Biochemist: The target is regulatory protein GemA from Burkholderiales: MANHTAAIHILKTKLRLDDDAYRGLLADVVGKRSCSDMSADELLTVRGHLERLVKSYGLPVDGVTRRRRMSPEQFAAARKGLSPRERKVWALWNNLGRAGLVNDTSDRALDHYVGRQVHVSALRFCTGAQLDTLIESLKAWLGRAPK

The starting binder is a nanobody: QVQLQESGGGLVQAGGSLRLSCAASGNSKLGLIVGWYRQAPGKERELVASILNQVITRYADSVKGRFTISRDNAKNTVYLQMNSLKPEDTAVYYCAATGGGGGFYGPGDEEAYAYWGQGTQVTVSS

Computed backbone of the complex, before any changes:
Amino acid sequence: MANHTAAIHILKTKLRLDDDAYRGLLADVVGKRSCSDMSADELLTVRGHLERLVKSYGLPVDGVTRRRRMSPEQFAAARKGLSPRERKVWALWNNLGRAGLVNDTSDRALDHYVGRQVHVSALRFCTGAQLDTLIESLKAWLGRAPK
Amino acid sequence: QVQLQESGGGLVQAGGSLRLSCAASGNSKLGLIVGWYRQAPGKERELVASILNQVITRYADSVKGRFTISRDNAKNTVYLQMNSLKPEDTAVYYCAATGGGGGFYGPGDEEAYAYWGQGTQVTVSS
Repeated sequence: MANHTAAIHILKTKLRLDDDAYRGLLADVVGKRSCSDMSADELLTVRGHLERLVKSYGLPVDGVTRRRRMSPEQFAAARKGLSPRERKVWALWNNLGRAGLVNDTSDRALDHYVGRQVHVSALRFCTGAQLDTLIESLKAWLGRAPK
Repeated sequence: QVQLQESGGGLVQAGGSLRLSCAASGNSKLGLIVGWYRQAPGKERELVASILNQVITRYADSVKGRFTISRDNAKNTVYLQMNSLKPEDTAVYYCAATGGGGGFYGPGDEEAYAYWGQGTQVTVSS
């Protein structure tokens, strides 16, 4: 476990978030109001979100412990535990991002698409049949991309 | 439901100034990030300025030094002070605010803004 909590608190300070704004952001990102209630994956998600905000506003990152960039292979390993169908959904979603058809390829954006297509709130709640529906929908979308 | 209302647009001569306002209706608070976008005829909508919470701001290069975004939490309102206006600033200006959810990753991601105003026309004559 890296010091994600320490990095998050440094990032909170750089973004000048008061407690209410900070806790609201945590709740919006991972559904929790304190880092002490978060899993390692949730802490990584929050840290990544805050790092992107810091970069978006051109703020310095001094004092934040660097984490190594994930290669595509390391990113795939971090998603270990997904079913083969879930991995296929993610692969197609990321391909749409690379093709410029999807601007936001985050977990939240994918879950929103899942909700529109198969009426469940997140990918992890999909049945095999619902995943097959999503896969065919994403393939069809990618196939309509201009070449 | 947050409804955003822009005001302060109009016709102004080059070199002039305007102040746009964006207020949330009812008891709703503006979200963490508020942005001003503009769309000129025949062009894509572009981010002009954004403010994170109260003090952290970002500007498009074309408006740096001329425009200032500010936020008044007591009035639940965000302002865009536009100085030294040029004809190329002519556009419909939109206010946009984030809602809930964790998918927003930057002020330039239009799809992450949950709430948009109807727009106010700014016209700068030469």

Where do they meet?

Structural biologist: Every structure and binding outcome here is computed, not measured. Numbering is sequential along each chain. The binder's CDR2 lies against target L15, R16, Y57 and L59, with binder S50 hydrogen-bonding to that tyrosine. CDR1 touches target L25, and CDR3 follows the target helix bearing H49, R52, S56 and Y57.

Biochemist: True or false: in the first trial, I51D+G100S would outperform the starting baseline.

Structural biologist: False, it is predicted to underperform. Binder I51 in CDR2 and G100 in CDR3 only graze target Y57 and D28, respectively. The variant cannot be placed reliably, so contacts offer no explanation.

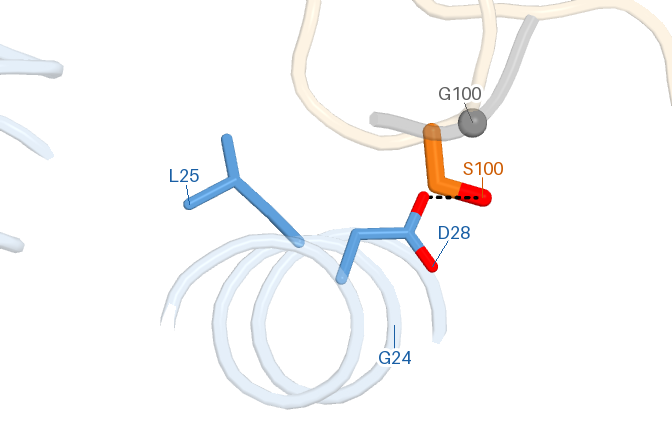
G100S near target G24, L25 and D28, with the old side chain gray, the new orange and target residues blue. Dashes in these pictures mark polar contacts in a single prediction; the text goes by what most predictions agree on, which may be fewer bonds.

Biochemist: What would you expect L52G+P107N to do to binding?

Structural biologist: Probably weaken it greatly. Binder L52 rests against target L15 and Y57, and binder P107 against target S56 and Y57. The new pose is uncertain, but losing nonpolar surface and loop rigidity could both hurt.

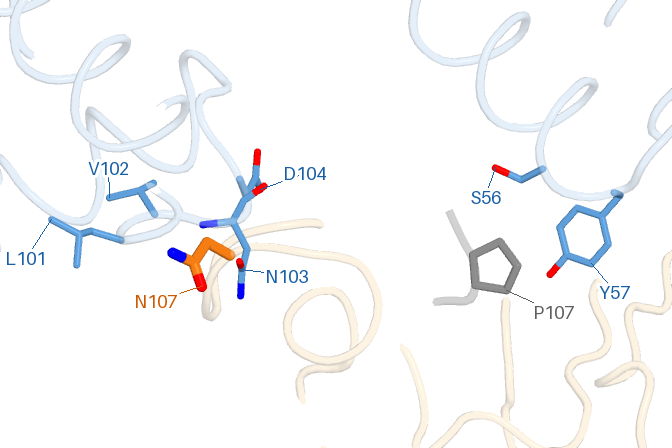
P107N overlaid on the earlier pose, near target S56 and Y57.

Biochemist: How should L32V+N53G+R58K+Y105F rank against the baseline?

Structural biologist: Level with it in predicted binding, so the baseline stays. Binder K58 preserves arginine's hydrogen bond to the target S56 backbone, and V32 still reaches target L25. Binder G53 loses faint contacts, while F105 leaves target R52 for L25, V29, H49 and L53. Gains and losses may cancel.

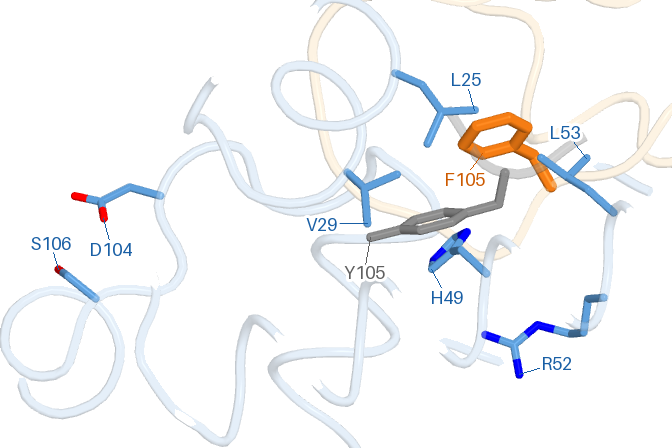
Y105F among target L25, V29, H49, R52 and L53.

Biochemist: How does I33L+G101L alter the interaction?

Structural biologist: The predicted interaction is diminished. Binder I33 in CDR1 skims target L53 and Y57, and binder G101 skims target D28. Without a dependable new pose, the cause stays open.

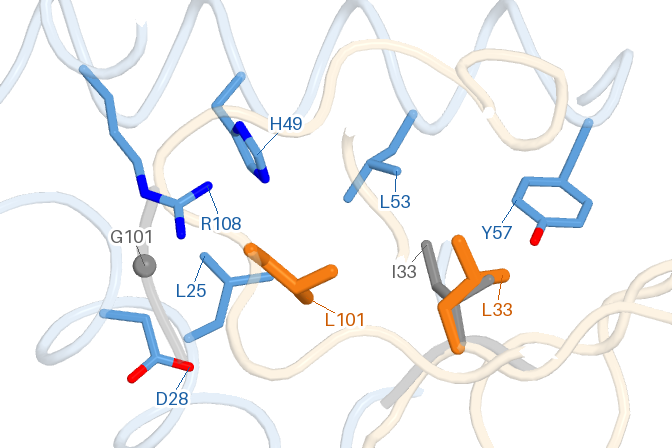
G101L+I33L overlaid on the earlier pose, near target D28, L53 and Y57.

Biochemist: True or false: R58K+G101M would outperform the baseline.

Structural biologist: True, by a large predicted margin, and it becomes the baseline. Binder K58 keeps arginine's contacts. The pose moves, with new hydrogen bonds from binder N53 to target D18, and from the backbone of binder residues 100–102 to target T105 and D107. Methionine may favor a different CDR3 shape, though neither swap is tested alone.

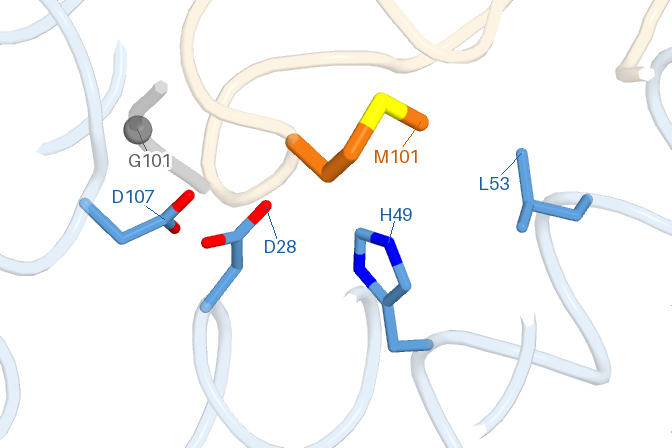
G101M near target D28, H49, L53 and D107, with the old binder overlaid on the new pose.

Biochemist: What would you expect from V55Y+I56Q+G103F+Y105S?

Structural biologist: Probably much weaker binding. Binder Y55 still meets target R16, and F103 gains packing on target H49 and L82. However, binder Q56 puts a polar amide against target L15, Y57 and L59, and S105 loses the ring that lay against target R52, L82 and R87. Those costs may dominate.

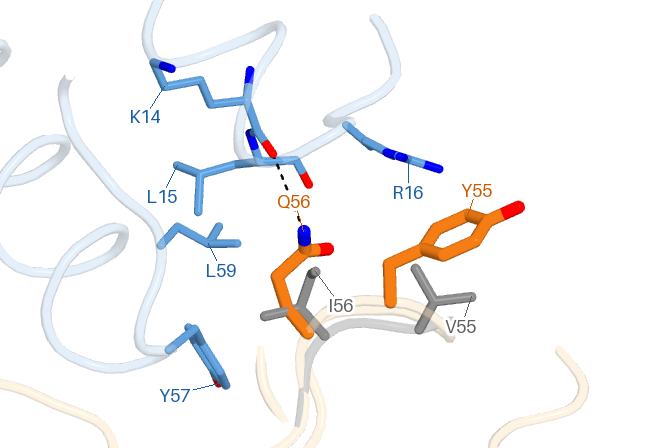
I56Q+V55Y near target K14, L15, R16, Y57 and L59, with the old binder overlaid on the new pose.

Biochemist: Where should I51Q rank?

Structural biologist: Below the baseline in predicted binding. Either side chain hardly reaches target Y57, yet the pose changes and hydrogen bonds to target D18 and T105 disappear. Isoleucine may support CDR2 from within the binder.

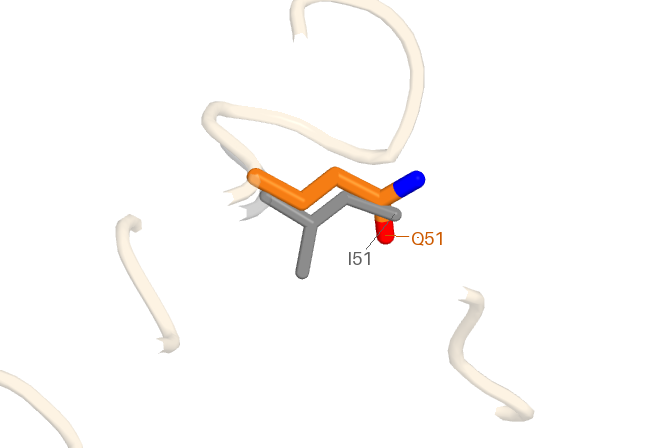
I51Q, with the old binder overlaid on the new pose and no target residue near enough to draw.

Biochemist: How does L32Q+N53G change the interaction?

Structural biologist: It is sharply diminished in the prediction. Binder Q32 brings a polar group against nonpolar target A21 and L25, while G53 gives up the hydrogen bond to target D18. CDR3 also loses its bonds to target T105 and D107. Either swap could be responsible.

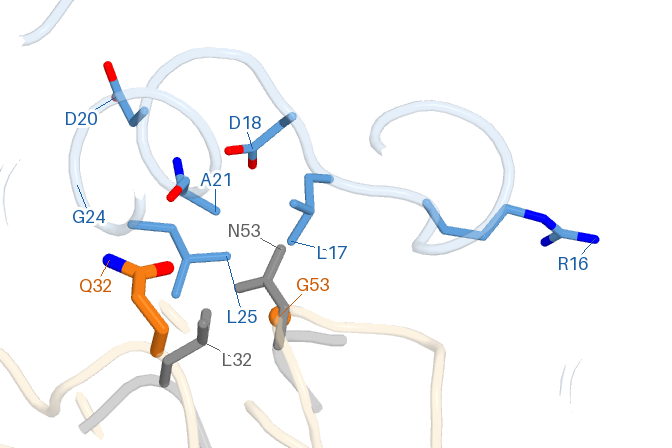
L32Q+N53G near target L17, D18, A21 and L25.

Biochemist: True or false: Y113L would outperform the baseline.

Structural biologist: True, it is predicted to bind better and is carried forward. Binder Y113 in CDR3 has a backbone hydrogen bond to target R98, whereas leucine makes no lasting contact. The benefit seems indirect: binder M101 settles against target D28 and binder L32 against target L17, although bonds to target D18 and T105 go.

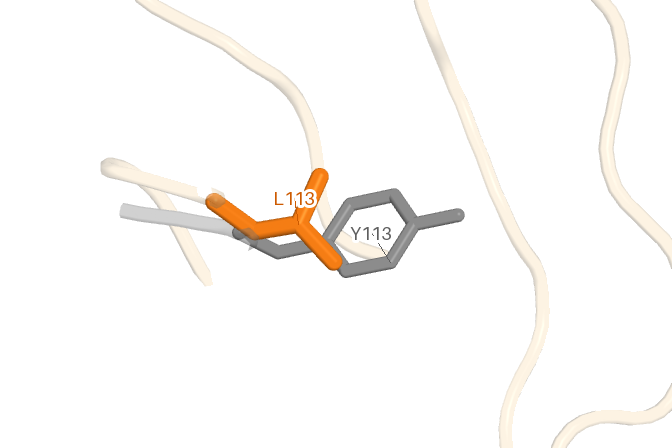
Y113L, with no target residue near enough to draw.

Biochemist: What would N53G+I56T+M101G+Y105F do to binding?

Structural biologist: Probably weaken it severely. Binder G101 loses methionine's packing against target L25, D28 and L53, and T56 covers less of the nonpolar patch than isoleucine. Binder G53 loses light contacts, and F105 moves from target H49 and R52 to F125. Lost packing is a plausible cause, but no swap is isolated.

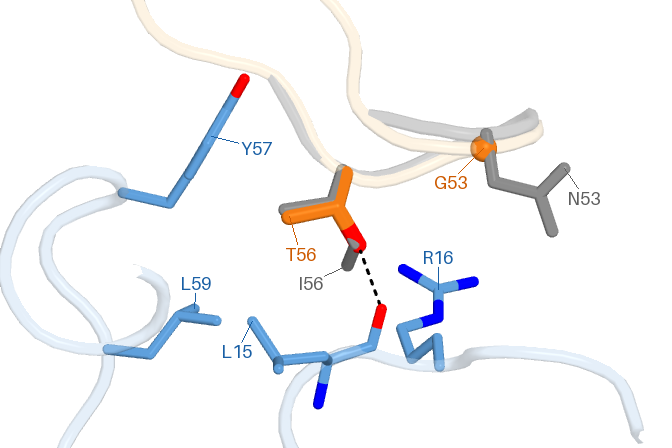
I56T+N53G near target L15, R16, Y57 and L59, with the old binder overlaid on the new pose.

Biochemist: How should P107R rank?

Structural biologist: Far below the baseline in modelled binding. The binder's proline leans on target Y57, while arginine finds no stable partner and the pose shifts. Proline's compact ring probably supplies both packing and a restraint on CDR3.

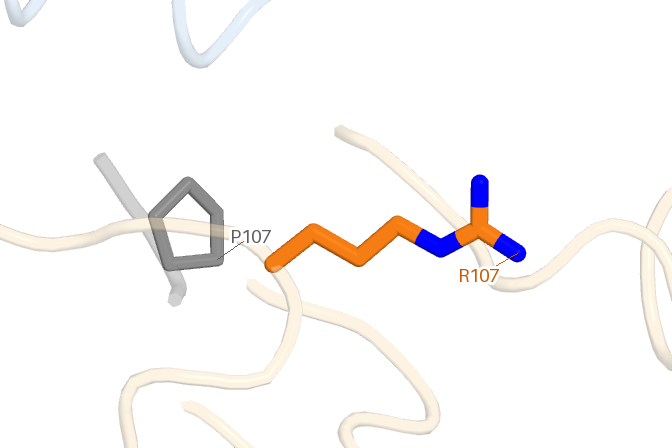
P107R, with the old binder overlaid on the new pose and no target residue near enough to draw.

Biochemist: How does N53W+I56V+T98S+G102A alter the interaction?

Structural biologist: The predicted interaction is enhanced, and all four swaps join the baseline. Binder W53 hydrogen-bonds to target D18 and covers A21, fitting an indole's NH donor and broad nonpolar face. Binder V56 keeps isoleucine's partners, while A102 meets target D28 and bonds through its backbone to target H49. Binder position 98 still makes no persistent contact. The credit belongs to the set.

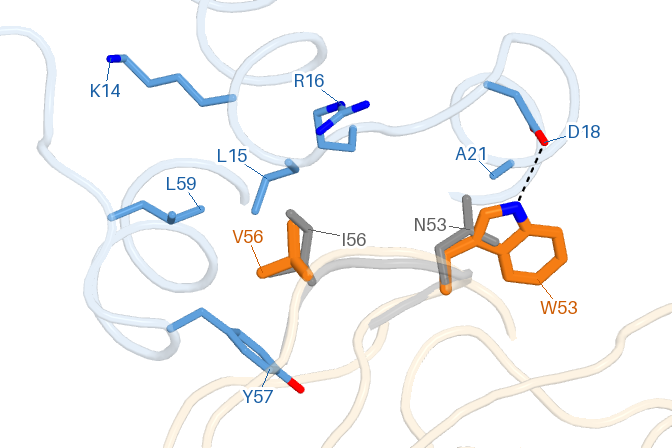
I56V+N53W near target L15, D18, A21, Y57 and L59, with the old binder overlaid on the new pose.

Biochemist: True or false: I33F would outperform the baseline.

Structural biologist: False, it is predicted to underperform badly. The binder's isoleucine brushes target L53 and Y57, and phenylalanine only the latter. That hardly explains the drop, though the ring may fit poorly within the binder.

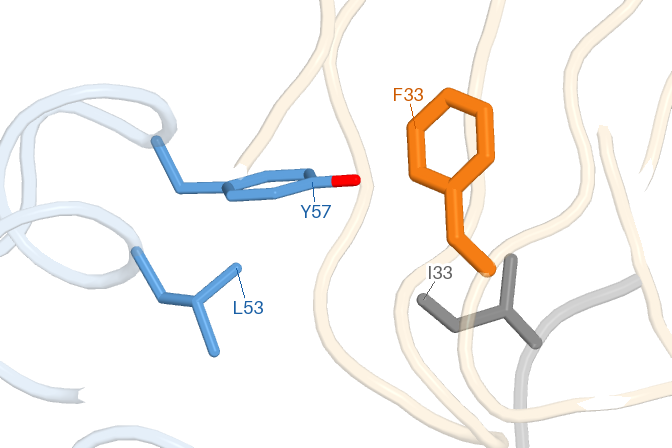
I33F beside target L53 and Y57.

Biochemist: What would you expect of I33N+W53F?

Structural biologist: Probably far weaker binding. Binder N33 gains a hydrogen bond to target Y57, but F53, lacking a donor, trades the bond to target D18 for packing. Binder V56 also slips off target L15 and R16, and binder S50 loses its bond to target Y57. The new contacts apparently cannot compensate.

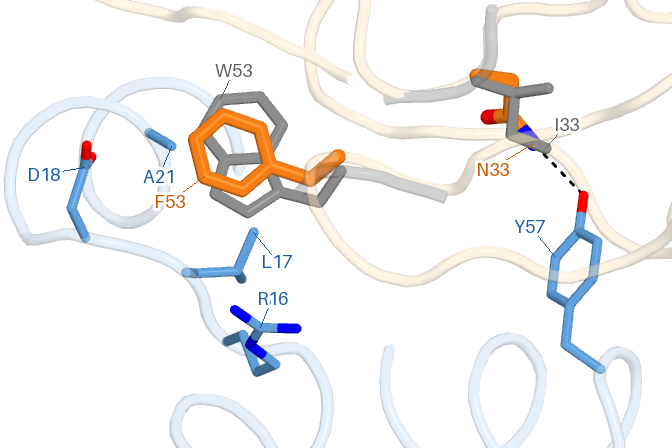
W53F+I33N near target L17, D18, A21 and Y57, with the old binder overlaid on the new pose.

Biochemist: Where should M101H rank?

Structural biologist: Below the baseline in predicted binding. Histidine adds a hydrogen bond to target D28 and packing there and on L25, but loses methionine's contact with target A21. A flexible, nonpolar chain may suit this helix face better.

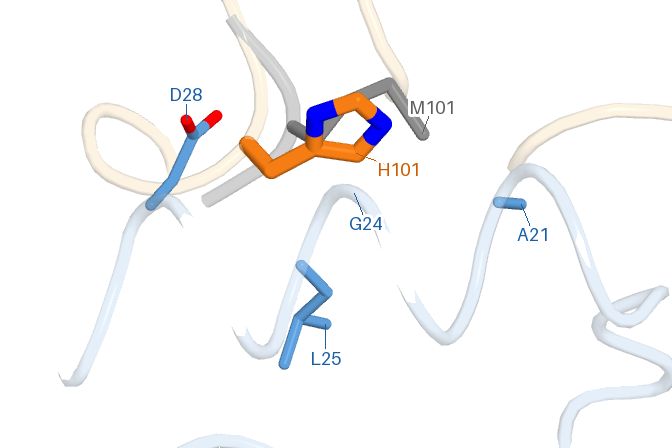
M101H against target A21, G24, L25 and D28.

Biochemist: How does L52Y+T57I affect the interaction?

Structural biologist: It is greatly diminished in the prediction. Binder L52 nestles among target L15, L53 and Y57, while binder T57 only grazes that tyrosine. No reliable pose emerges, so crowding by the larger ring is just a possibility.

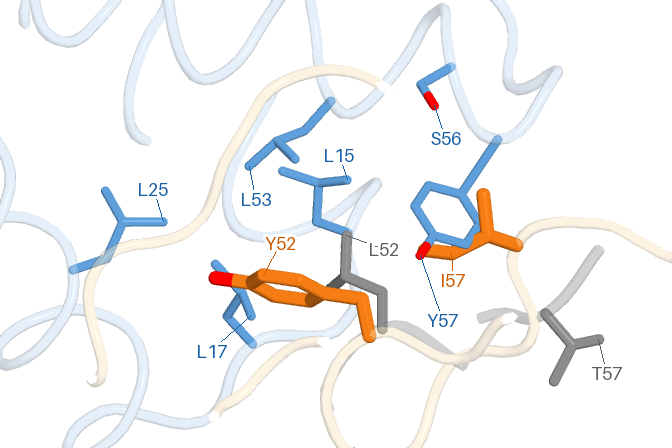
L52Y+T57I overlaid on the earlier pose, near target L15, L53 and Y57.

Biochemist: Which design is best overall?

Structural biologist: The one carrying N53W+I56V+R58K+T98S+G101M+G102A+Y113L. It is predicted to bind far better than the start, with a confidently modelled interface: QVQLQESGGGLVQAGGSLRLSCAASGNSKLGLIVGWYRQAPGKERELVASILWQVVTKYADSVKGRFTISRDNAKNTVYLQMNSLKPEDTAVYYCAASGGMAGFYGPGDEEALAYWGQGTQVTVSS

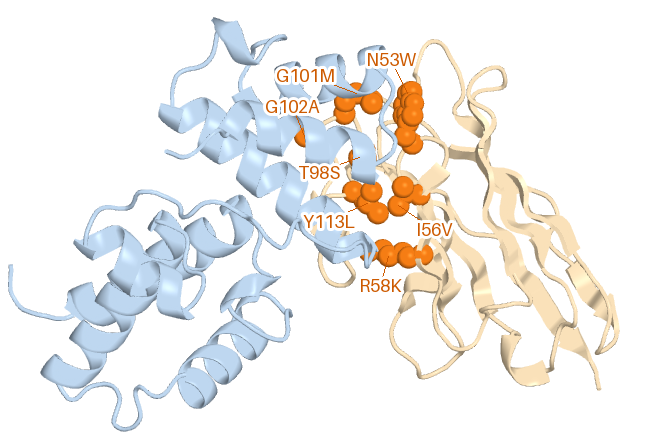
The final complex, with the target pale blue, the binder pale orange and side chains that differ from the start as orange spheres.

Biochemist: What does this target want from a binder?

Structural biologist: The predictions favor aliphatic side chains at binder positions 52 and 56, covering the patch around target L15 and Y57, flanked by hydrogen bonds from binder S50 and K58. They favor a donor with packing surface, such as binder W53, facing target D18 and A21. In CDR3, they favor flexible M101 and small A102 near target D28, Y105 against target R52, and proline at binder 107. Several of these preferences rest on combined swaps.

Single swaps support leucine over tyrosine at binder 113, and argue against binder F33, Q51, H101 and R107. Every variant replacing binder I33, I51 or L52 fares worse, although the isoleucines scarcely touch the target. The predictions therefore favor keeping those residues, and caution against trading nonpolar fit for an extra hydrogen bond.